Side-chain swaps in a nanobody modelled against a DUF2617 family protein

The target was a DUF2617 family protein from the Terrabacteria group, or possibly one domain of it. The site consisted of a stretch of β-strands with a neighbouring helix and loops, where charged side chains lay among hydrophobic and aromatic ones. The binder was a nanobody of 116 residues, numbered sequentially along its chain rather than by an antibody scheme.

Target sequence: MTSAAPGPDPHQLHPDHLPTPFTAAEIRAGCPPGRTLRFRIERAGEEPMIRVSRYAEVDGEGAVQESWAEDLDGGGLSEPERERSTWLELQEHASFPRAITERGEEELSIPSGRFACLRYTRTDPDAVWRFWFARELPGQPVRYEREVSGEIVFSAILIDNTP

Starting nanobody: EVQLQASGGGLVQAGGSLRLSCAASRSLLGLLPMGWYRQAPGKQRELVASIAFLNRTKYPDSVKGRFAISRDNAENTVYLQMNSLKPEDTAVYYCNTEYYLGKEFWGQGTQVTVSS

Predicted structure:
């Protein structure tokens, strides 16, 4: 597998993809060690839960993220798990094919705040994905969802961001 | 990047059992959905087992009660135990995970052939 080198526009990782909402450098700048995000996760047919993601260690090349699950009352449901990613890999996660993805702007009001967002809508053969990236919070989207046959079957909404 | 390696396929008589393994190249977070799919020649790929948060499992009626998915996070491995195998279970079996932002990673397939 190969990744595309950034061109003149560092948001453009692949010629046939849309520009990413953030560059690797912007994600690095927005993700100091200790930054902790809590997402309310809802999946069809399942009880809601909280996914916690913390940037446990960071350096010039990337970050170690710790993730775990909590119930809605803050009780631990899983042990923390660790994953190391480069900043470029984190940017790559939001590099979507131009042929199936539309991008727009949207102001979003969610429990963690009101945000000016870039929204990407990716139409896969069997689902529609929507991702909202808040301009002021580089890194993970503040909301994302999967729609199948007109029904939202998965959603994640940022309920807390602790710098 | 997650790389998945499926193994454990082979030839088995009807009524027999097989256990498939899917080893991951890095820690699979216990939070990620994992699934087993199969594809017979000329057919669409179909889900045969999934395991999600808190080890919740789902199976289509065609295999319910005969197949069991499990995972061992210490070994970064997901398993599919297949019992009471039938000739119609013959297919290439694939494992996958749905990673962050709906990205999917798929293992190479492993052939299961059930003879009558």
């Amino acid at each position: 597998m190969t990744s595309a080198a950034p061109g003149p526009d560092p948001h453009q990782l692949h010629p046939d993809h849309l520009p990413t909402p953030f560059t690797a450098a912007e994600i690095r700048a927005g993700c100091p060690p200790g930054r902790t995000l809590r997402f309310r996760i809802e999946r069809a047919g399942e009880e809601p839960m909280i996914r916690v993601s913390r940037y446990a260690e960071v350096d010039g090349e990337g970050a170690v993220q710790e993730s775990w699950a909590e119930d809605l009352d803050g009780g631990g449901l899983s042990e923390p798990e660790r994953e190391r990613s480069t900043w470029l890999e984190l940017q790559e996660h939001a590099s979507f094919p131009r042929a199936i993805t539309e991008r727009g702007e949207e102001e979003l009001s969610i429990p963690s705040g009101r945000f000016a967002c870039l929204r990407y809508t990716r139409t896969d053969p069997d689902a529609v994905w929507r991702f909202w990236f808040a301009r002021e919070l580089p890194g993970q989207p503040v909301r994302y969802e999967r729609e199948v046959s007109g029904e939202i079957v998965f959603s994640a909404i940022l309920i807390d961001n602790t710098p | 990047e997650v790389q998945l390696q499926a193994s454990g396929g082979g030839l088995v008589q009807a009524g027999g059992s097989l256990r498939l393994s899917c080893a991951a190249s890095r820690s699979l977070l216990g939070l990620l959905p994992m699934g087993w799919y199969r594809q017979a020649p000329g057919k669409q790929r179909e889900l045969v087992a999934s395991i999600a948060f808190l080890n919740r499992t789902k199976y289509p009626d065609s295999v319910k009660g005969r197949f069991a998915i499990s995972r061992d996070n210490a070994e970064n491995t997901v398993y599919l135990q297949m019992n009471s195998l039938k000739p119609e279970d013959t297919a290439v079996y694939y494992c996958n995970t749905e990673y962050y932002l709906g990205k999917e990673f798929w293992g190479q397939g492993t052939q299961v052939t059930v003879s009558s």

All structures were models, so every effect on binding is a prediction, not a measurement. Each mutant was built on, and compared with, the best design so far, called the baseline. At the start, CDR1 lay against target R51, S67, W68 and E81 to R84, CDR2 against E46, M49, A69 and L77, and CDR3 against H93 and its surroundings.

The first swap, L29N, replaced a CDR1 leucine that rested against target E81. Predicted binding was improved, and the mutant became the baseline. The asparagine formed a hydrogen bond with target S67, while binder L101 gained contact with target A94. A small amide probably suited this polar patch better than a hydrocarbon beside a carboxylate.

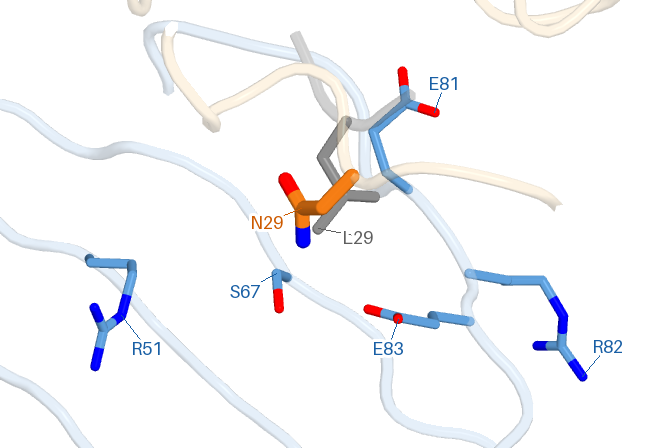
L29N near target S67, E81 and E83, with the old side chain gray, the new one orange and target residues blue. Each close-up shows one of several predicted models, with close polar atoms joined by dashes; only those that persist from model to model count as bonds in the text.

In CDR2, R56K exchanged an arginine that was by then salt-bridged to target E46. Computed binding stayed about level, and the swap was not kept. The lysine only grazed E46, suggesting that the bridge contributed little, as is common for exposed ion pairs.

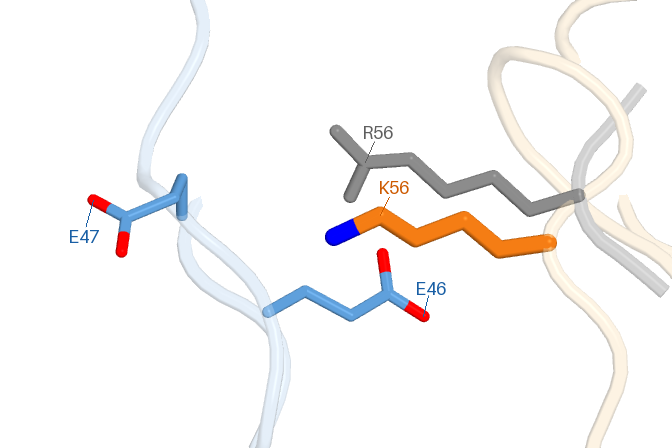
R56K beside target E46 and E47.

The next mutant combined R56K with L28G and G30A in CDR1. Beyond the bridge from R56 to target E46, little was in contact: L28 had no consistent partner and G30 merely brushed target E81. Predicted binding was essentially unchanged, so the baseline stood. A30 lay against E81 and hydrogen-bonded to it through its backbone, G28 skimmed target E81 and R82, and K56 rested on E46. Binder N29 lost its bond to target S67, so gains and losses may have cancelled.

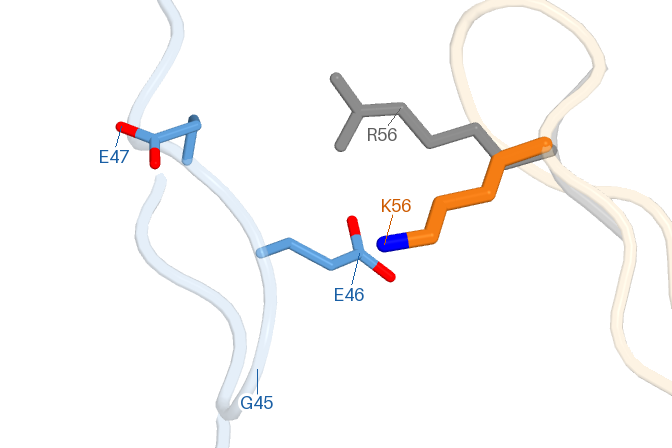
R56K with target G45, E46 and E47.

F53V shrank a CDR2 phenylalanine that leaned on target M49. The modelled interaction was about as strong as before, and F53 was retained. Valine scarcely reached M49, and binder N73 lost a hydrogen bond to target E81. In this arrangement the ring's contact with M49 appeared dispensable.

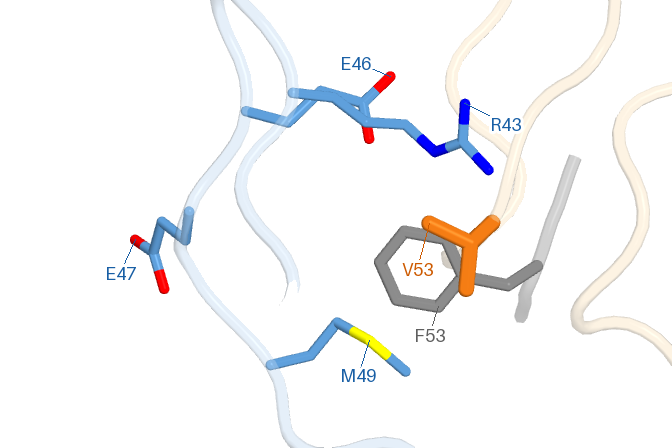
F53V near target R43, E46 and M49.

R26K, S27T and Y100D were tested together. R26 had formed a salt bridge with target E83 and a hydrogen bond to the R84 backbone, S27 had grazed target R82, and Y100 had lain against target H93. Computed binding went down sharply, and the mutant was discarded. The model could not place it reliably. Lysine may have been unable to bridge several acceptors as arginine does, or aspartate may have been a poor substitute for a ring against H93, but the effects could not be separated.

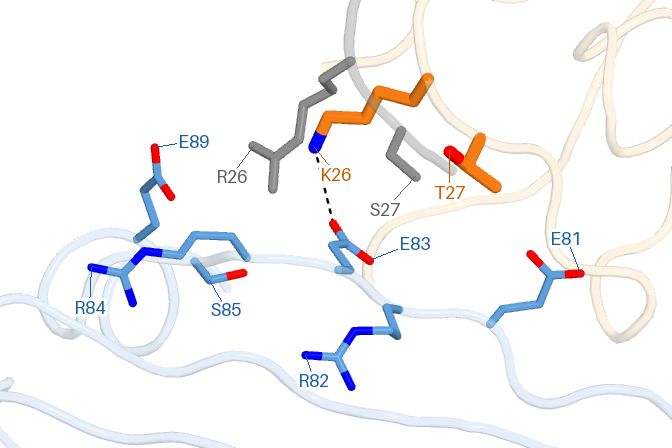
R26K and S27T beside target E81, E83, R84 and E89.

Another mutant carried P33A, Y100R and G102R. P33 had been in marginal contact with target R43, Y100 sat on target H93, and the backbone of G102 hydrogen-bonded to target R122. This set was predicted to destabilize the complex severely and was dropped. No dependable binding geometry emerged. Adding bulky positive side chains near R122 could have caused crowding and repulsion, while removing proline could have loosened CDR1.

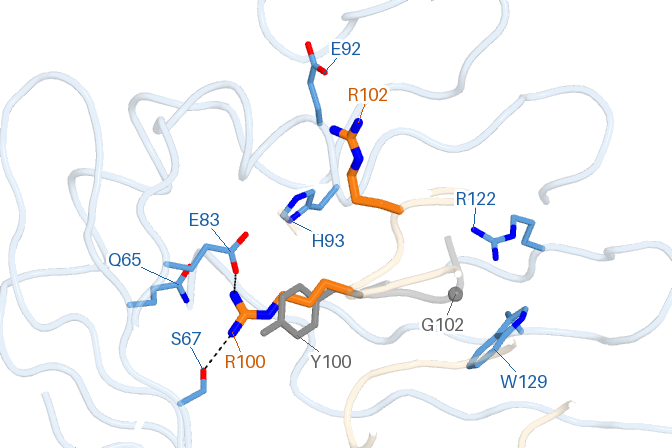
Y100R and G102R near target H93, R122 and W129.

N29H replaced the asparagine that hydrogen-bonded to target S67. Computed binding hardly moved, and asparagine stayed. Histidine lay against target E81 instead, and binder E98 gained contact with target W129. Since histidine did as well without the S67 bond, the earlier gain over leucine may have owed more to polarity than to that particular bond.

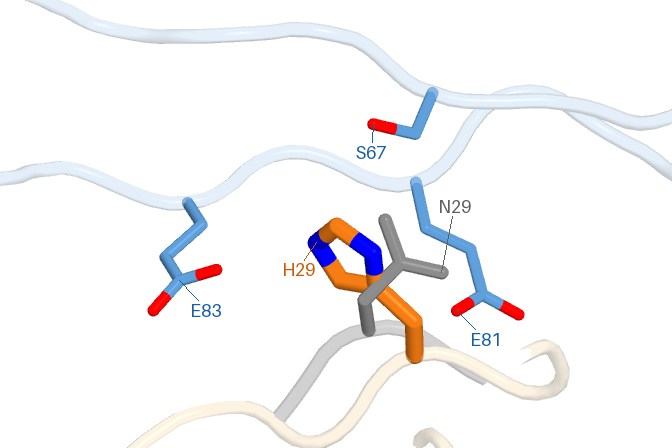
N29H among target S67, E81 and E83.

L31V shortened a CDR1 leucine nestled against target R51, S67 and W68. The modelled interaction got weaker, and the swap was rejected. Valine kept only the R51 contact, although binder N29 gained packing and a backbone hydrogen bond with target E81. Leucine's extra reach was probably needed to fill this part of the strand surface.

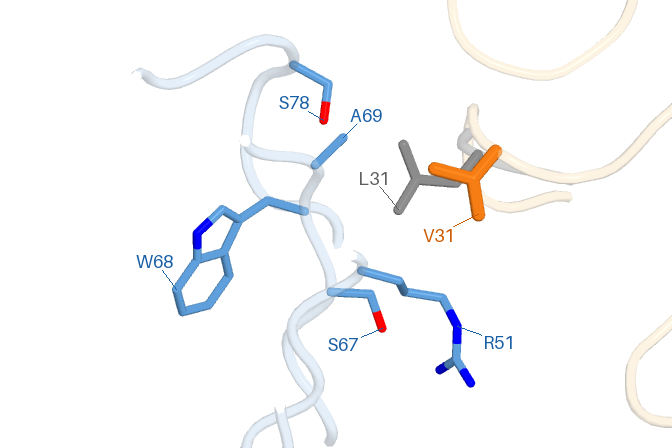
L31V beside target R51, S67 and W68.

L54W, Y100R and L101D altered CDR2 and CDR3 at once. L54 had touched target L77, Y100 had touched H93, and L101 had occupied a largely hydrophobic pocket formed by target H93, A94, F131, P141 and Y144. Predicted binding was greatly reduced, leaving the baseline in place. The mutant had no trustworthy placement on the target. Burying a carboxylate in that pocket would be costly, although either companion swap could have contributed.

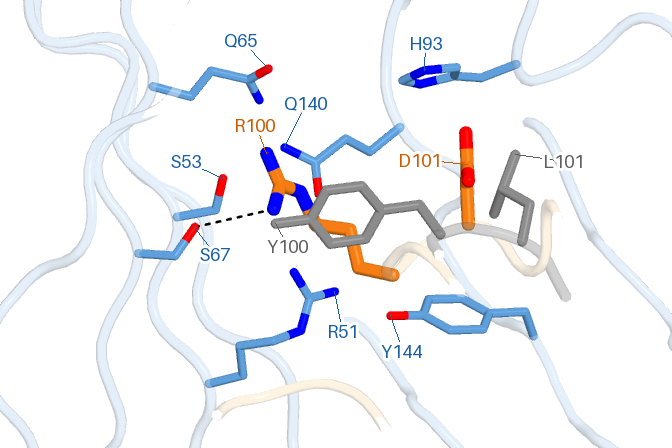
L101D and Y100R near target H93, Q140 and Y144.

The following mutant comprised N29K, P33D and L101I, replacing the asparagine bonded to target S67, the proline skimming target R43 and the leucine in the pocket. Computed binding fell steeply, and none of the swaps was kept. The model gave no reliable orientation, so contacts could not explain the loss. New charges in CDR1, the missing proline and altered branching in the pocket were all possible causes.

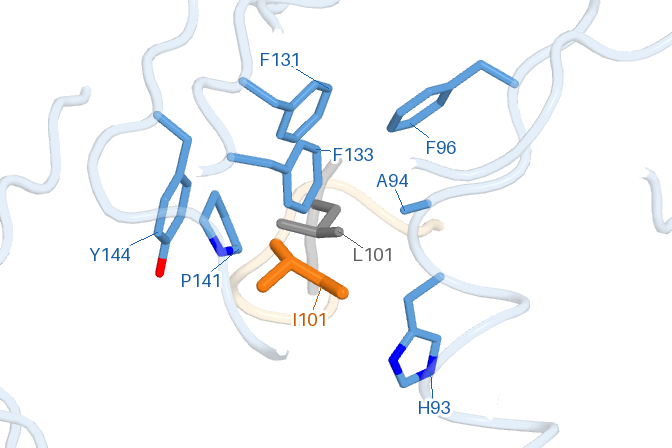
L101I among target H93, F131, P141 and Y144.

L101I was then paired with S27K and Y99L. L101 had filled the pocket, S27 had brushed target R82, and Y99 had hydrogen-bonded to target E83 while resting on H93. Predicted binding was roughly unchanged, and the baseline was retained. I101 held only target Y144, L99 grazed E83, and K27 grazed E81 and R82. Binder K58 met target E46 but approached the like-charged R43, while links from binder N29, L31 and N73 to target S67, R51 and E81, respectively, disappeared. The contacts did not explain this tolerance, which nevertheless pointed toward N29K or P33D in the preceding loss.

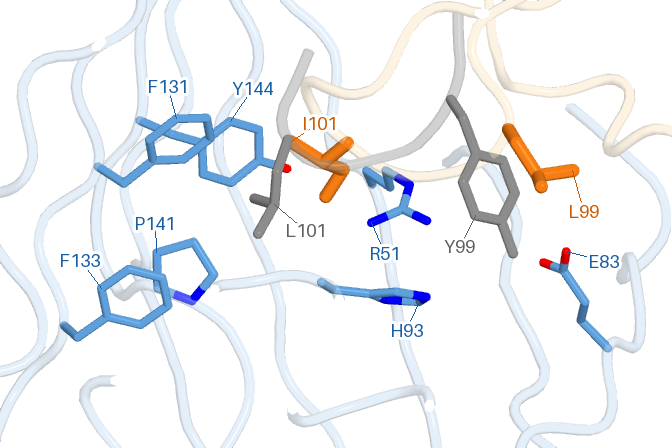
L101I and Y99L near target E83, H93 and Y144.

L28G, N55G and R56K formed the next set. Neither L28 nor N55 had a stable partner on the target, whereas R56 was salt-bridged to E46. The set was predicted to stabilize the complex, and all three swaps entered the baseline. The backbone of G28 hydrogen-bonded to target E83, K56 bonded to the backbone of target G45, and G55 made no lasting contact. Binder S27 gained hydrogen bonds to target E81 and E83, and R26 gained one to S85. Meanwhile binder F53 left target M49, N73 lost E81, and N29 gave up its side-chain bond to S67. Glycine's flexibility may have let the loops settle closer. L28G and R56K had been neutral alongside G30A, however, and no single swap could be credited.

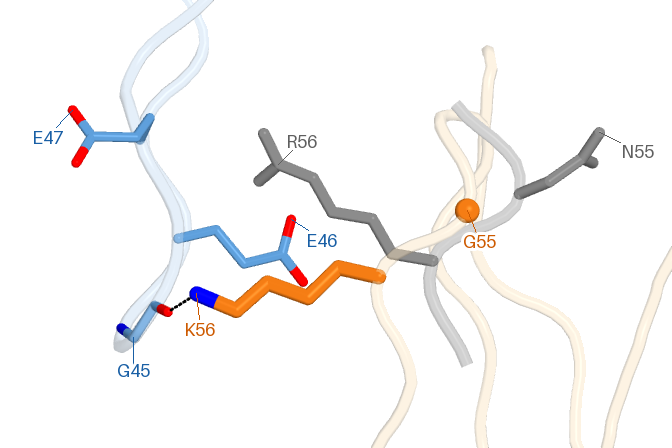
R56K and N55G beside target G45, E46 and E47.

N29R, L54Y and G102R were introduced into this baseline. N29 now lay on target S67, bonding to it through its own backbone and also to the backbone of target Q65. L54 touched target A69 and L77, and the G102 backbone bonded to target R122. The modelled interaction became far weaker, and the mutant was set aside. It could not be positioned with confidence. Each swap added bulk at an existing contact, so crowding was plausible, as was repulsion between R102 and target R122.

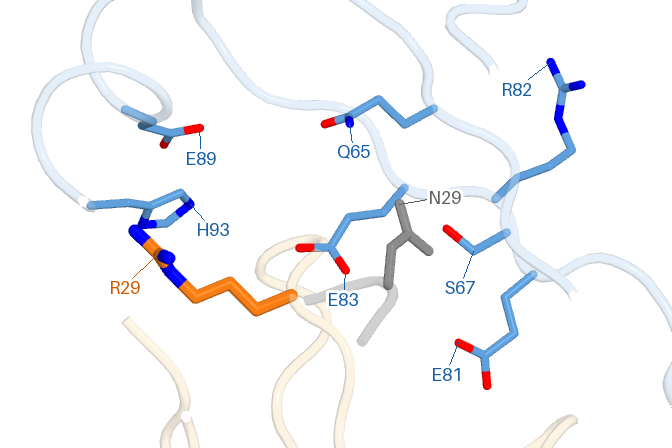
N29R near target Q65, S67 and E83, with the mutant overlaid on the earlier design's pose.

F53L removed the CDR2 ring, which now rested against target S78 and E81. Computed binding went down by a large margin, so phenylalanine remained. Leucine lay against target R43 instead. Binder Y99 gained a hydrogen bond to target E83, but R26 lost its links to S85 and E89, and S27 its bond to E81. Unlike when F53V was tolerated, the ring had probably come to support the placement of CDR1.

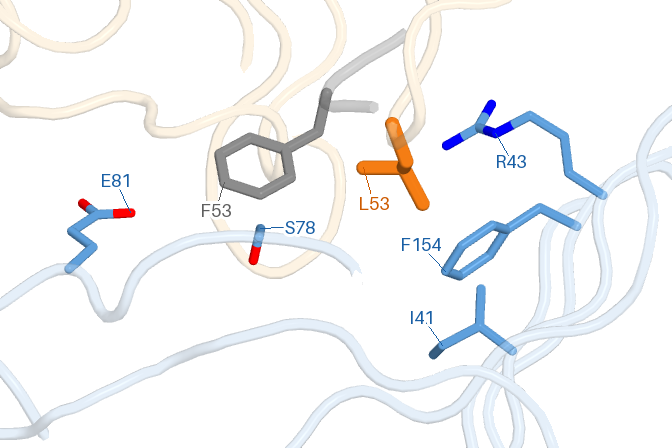
F53L among target R43, S78 and E81.

G30S, L31F and F53P were applied together. G30 had skimmed target R51, L31 had lain across M49, R51, S67, W68 and A69, and F53 had touched S78 and E81. Predicted binding was much reduced, and the baseline was kept. F31 preserved the leucine's partners, S30 grazed S78 and E81, and P53 turned to target R43. Binder L54 and G55 gained backbone bonds to target E46, but R26 and S27 lost the same links as with F53L. That resemblance implicated the missing ring, without clearing the other swaps.

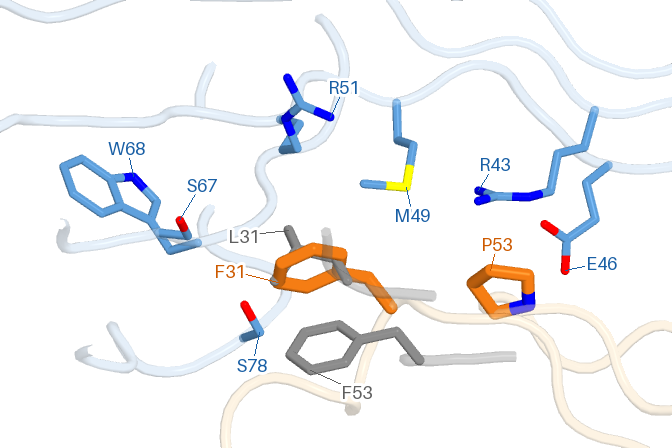
L31F and F53P near target R43, R51, W68 and S78.

The best design overall carried L28G, L29N, N55G and R56K. Its predicted binding was greatly improved over the start, and its interface was modelled with moderate confidence.

Final nanobody: EVQLQASGGGLVQAGGSLRLSCAASRSGNGLLPMGWYRQAPGKQRELVASIAFLGKTKYPDSVKGRFAISRDNAENTVYLQMNSLKPEDTAVYYCNTEYYLGKEFWGQGTQVTVSS

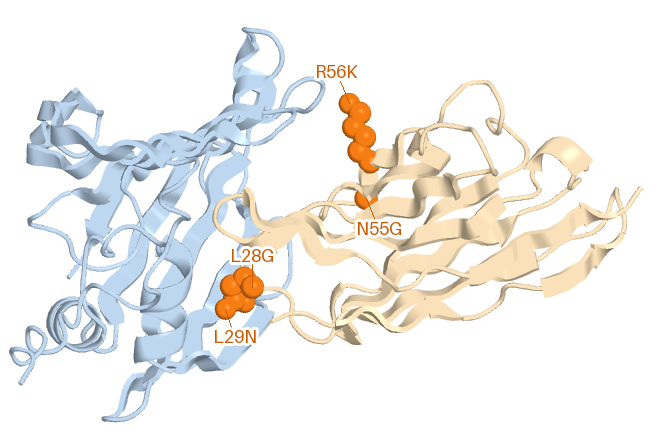
The final complex, with the target pale blue, the binder pale orange and side chains that differ from the start shown as orange spheres.

For this target, the predictions favored a CDR1 rich in hydrogen-bond donors facing E81, E83, S85 and E89, supplied by binder R26, S27 and the backbone of G28. They preferred asparagine or histidine to leucine at binder position 29, and leucine to valine at 31, against target R51, S67 and W68. Binder position 53 was best left as phenylalanine once it lay against target S78 and E81, whereas 56 accepted arginine or lysine. In CDR3, the models retained Y100 against target H93, an aliphatic residue at 101 near F131, P141 and Y144, and G102 beside R122. The clearest things to avoid were shortening L31 and removing the F53 ring in the final arrangement. Charged residues at binder positions 29, 33 and 100 to 102 also accompanied large predicted losses, although only in combined mutants, which left their individual effects uncertain.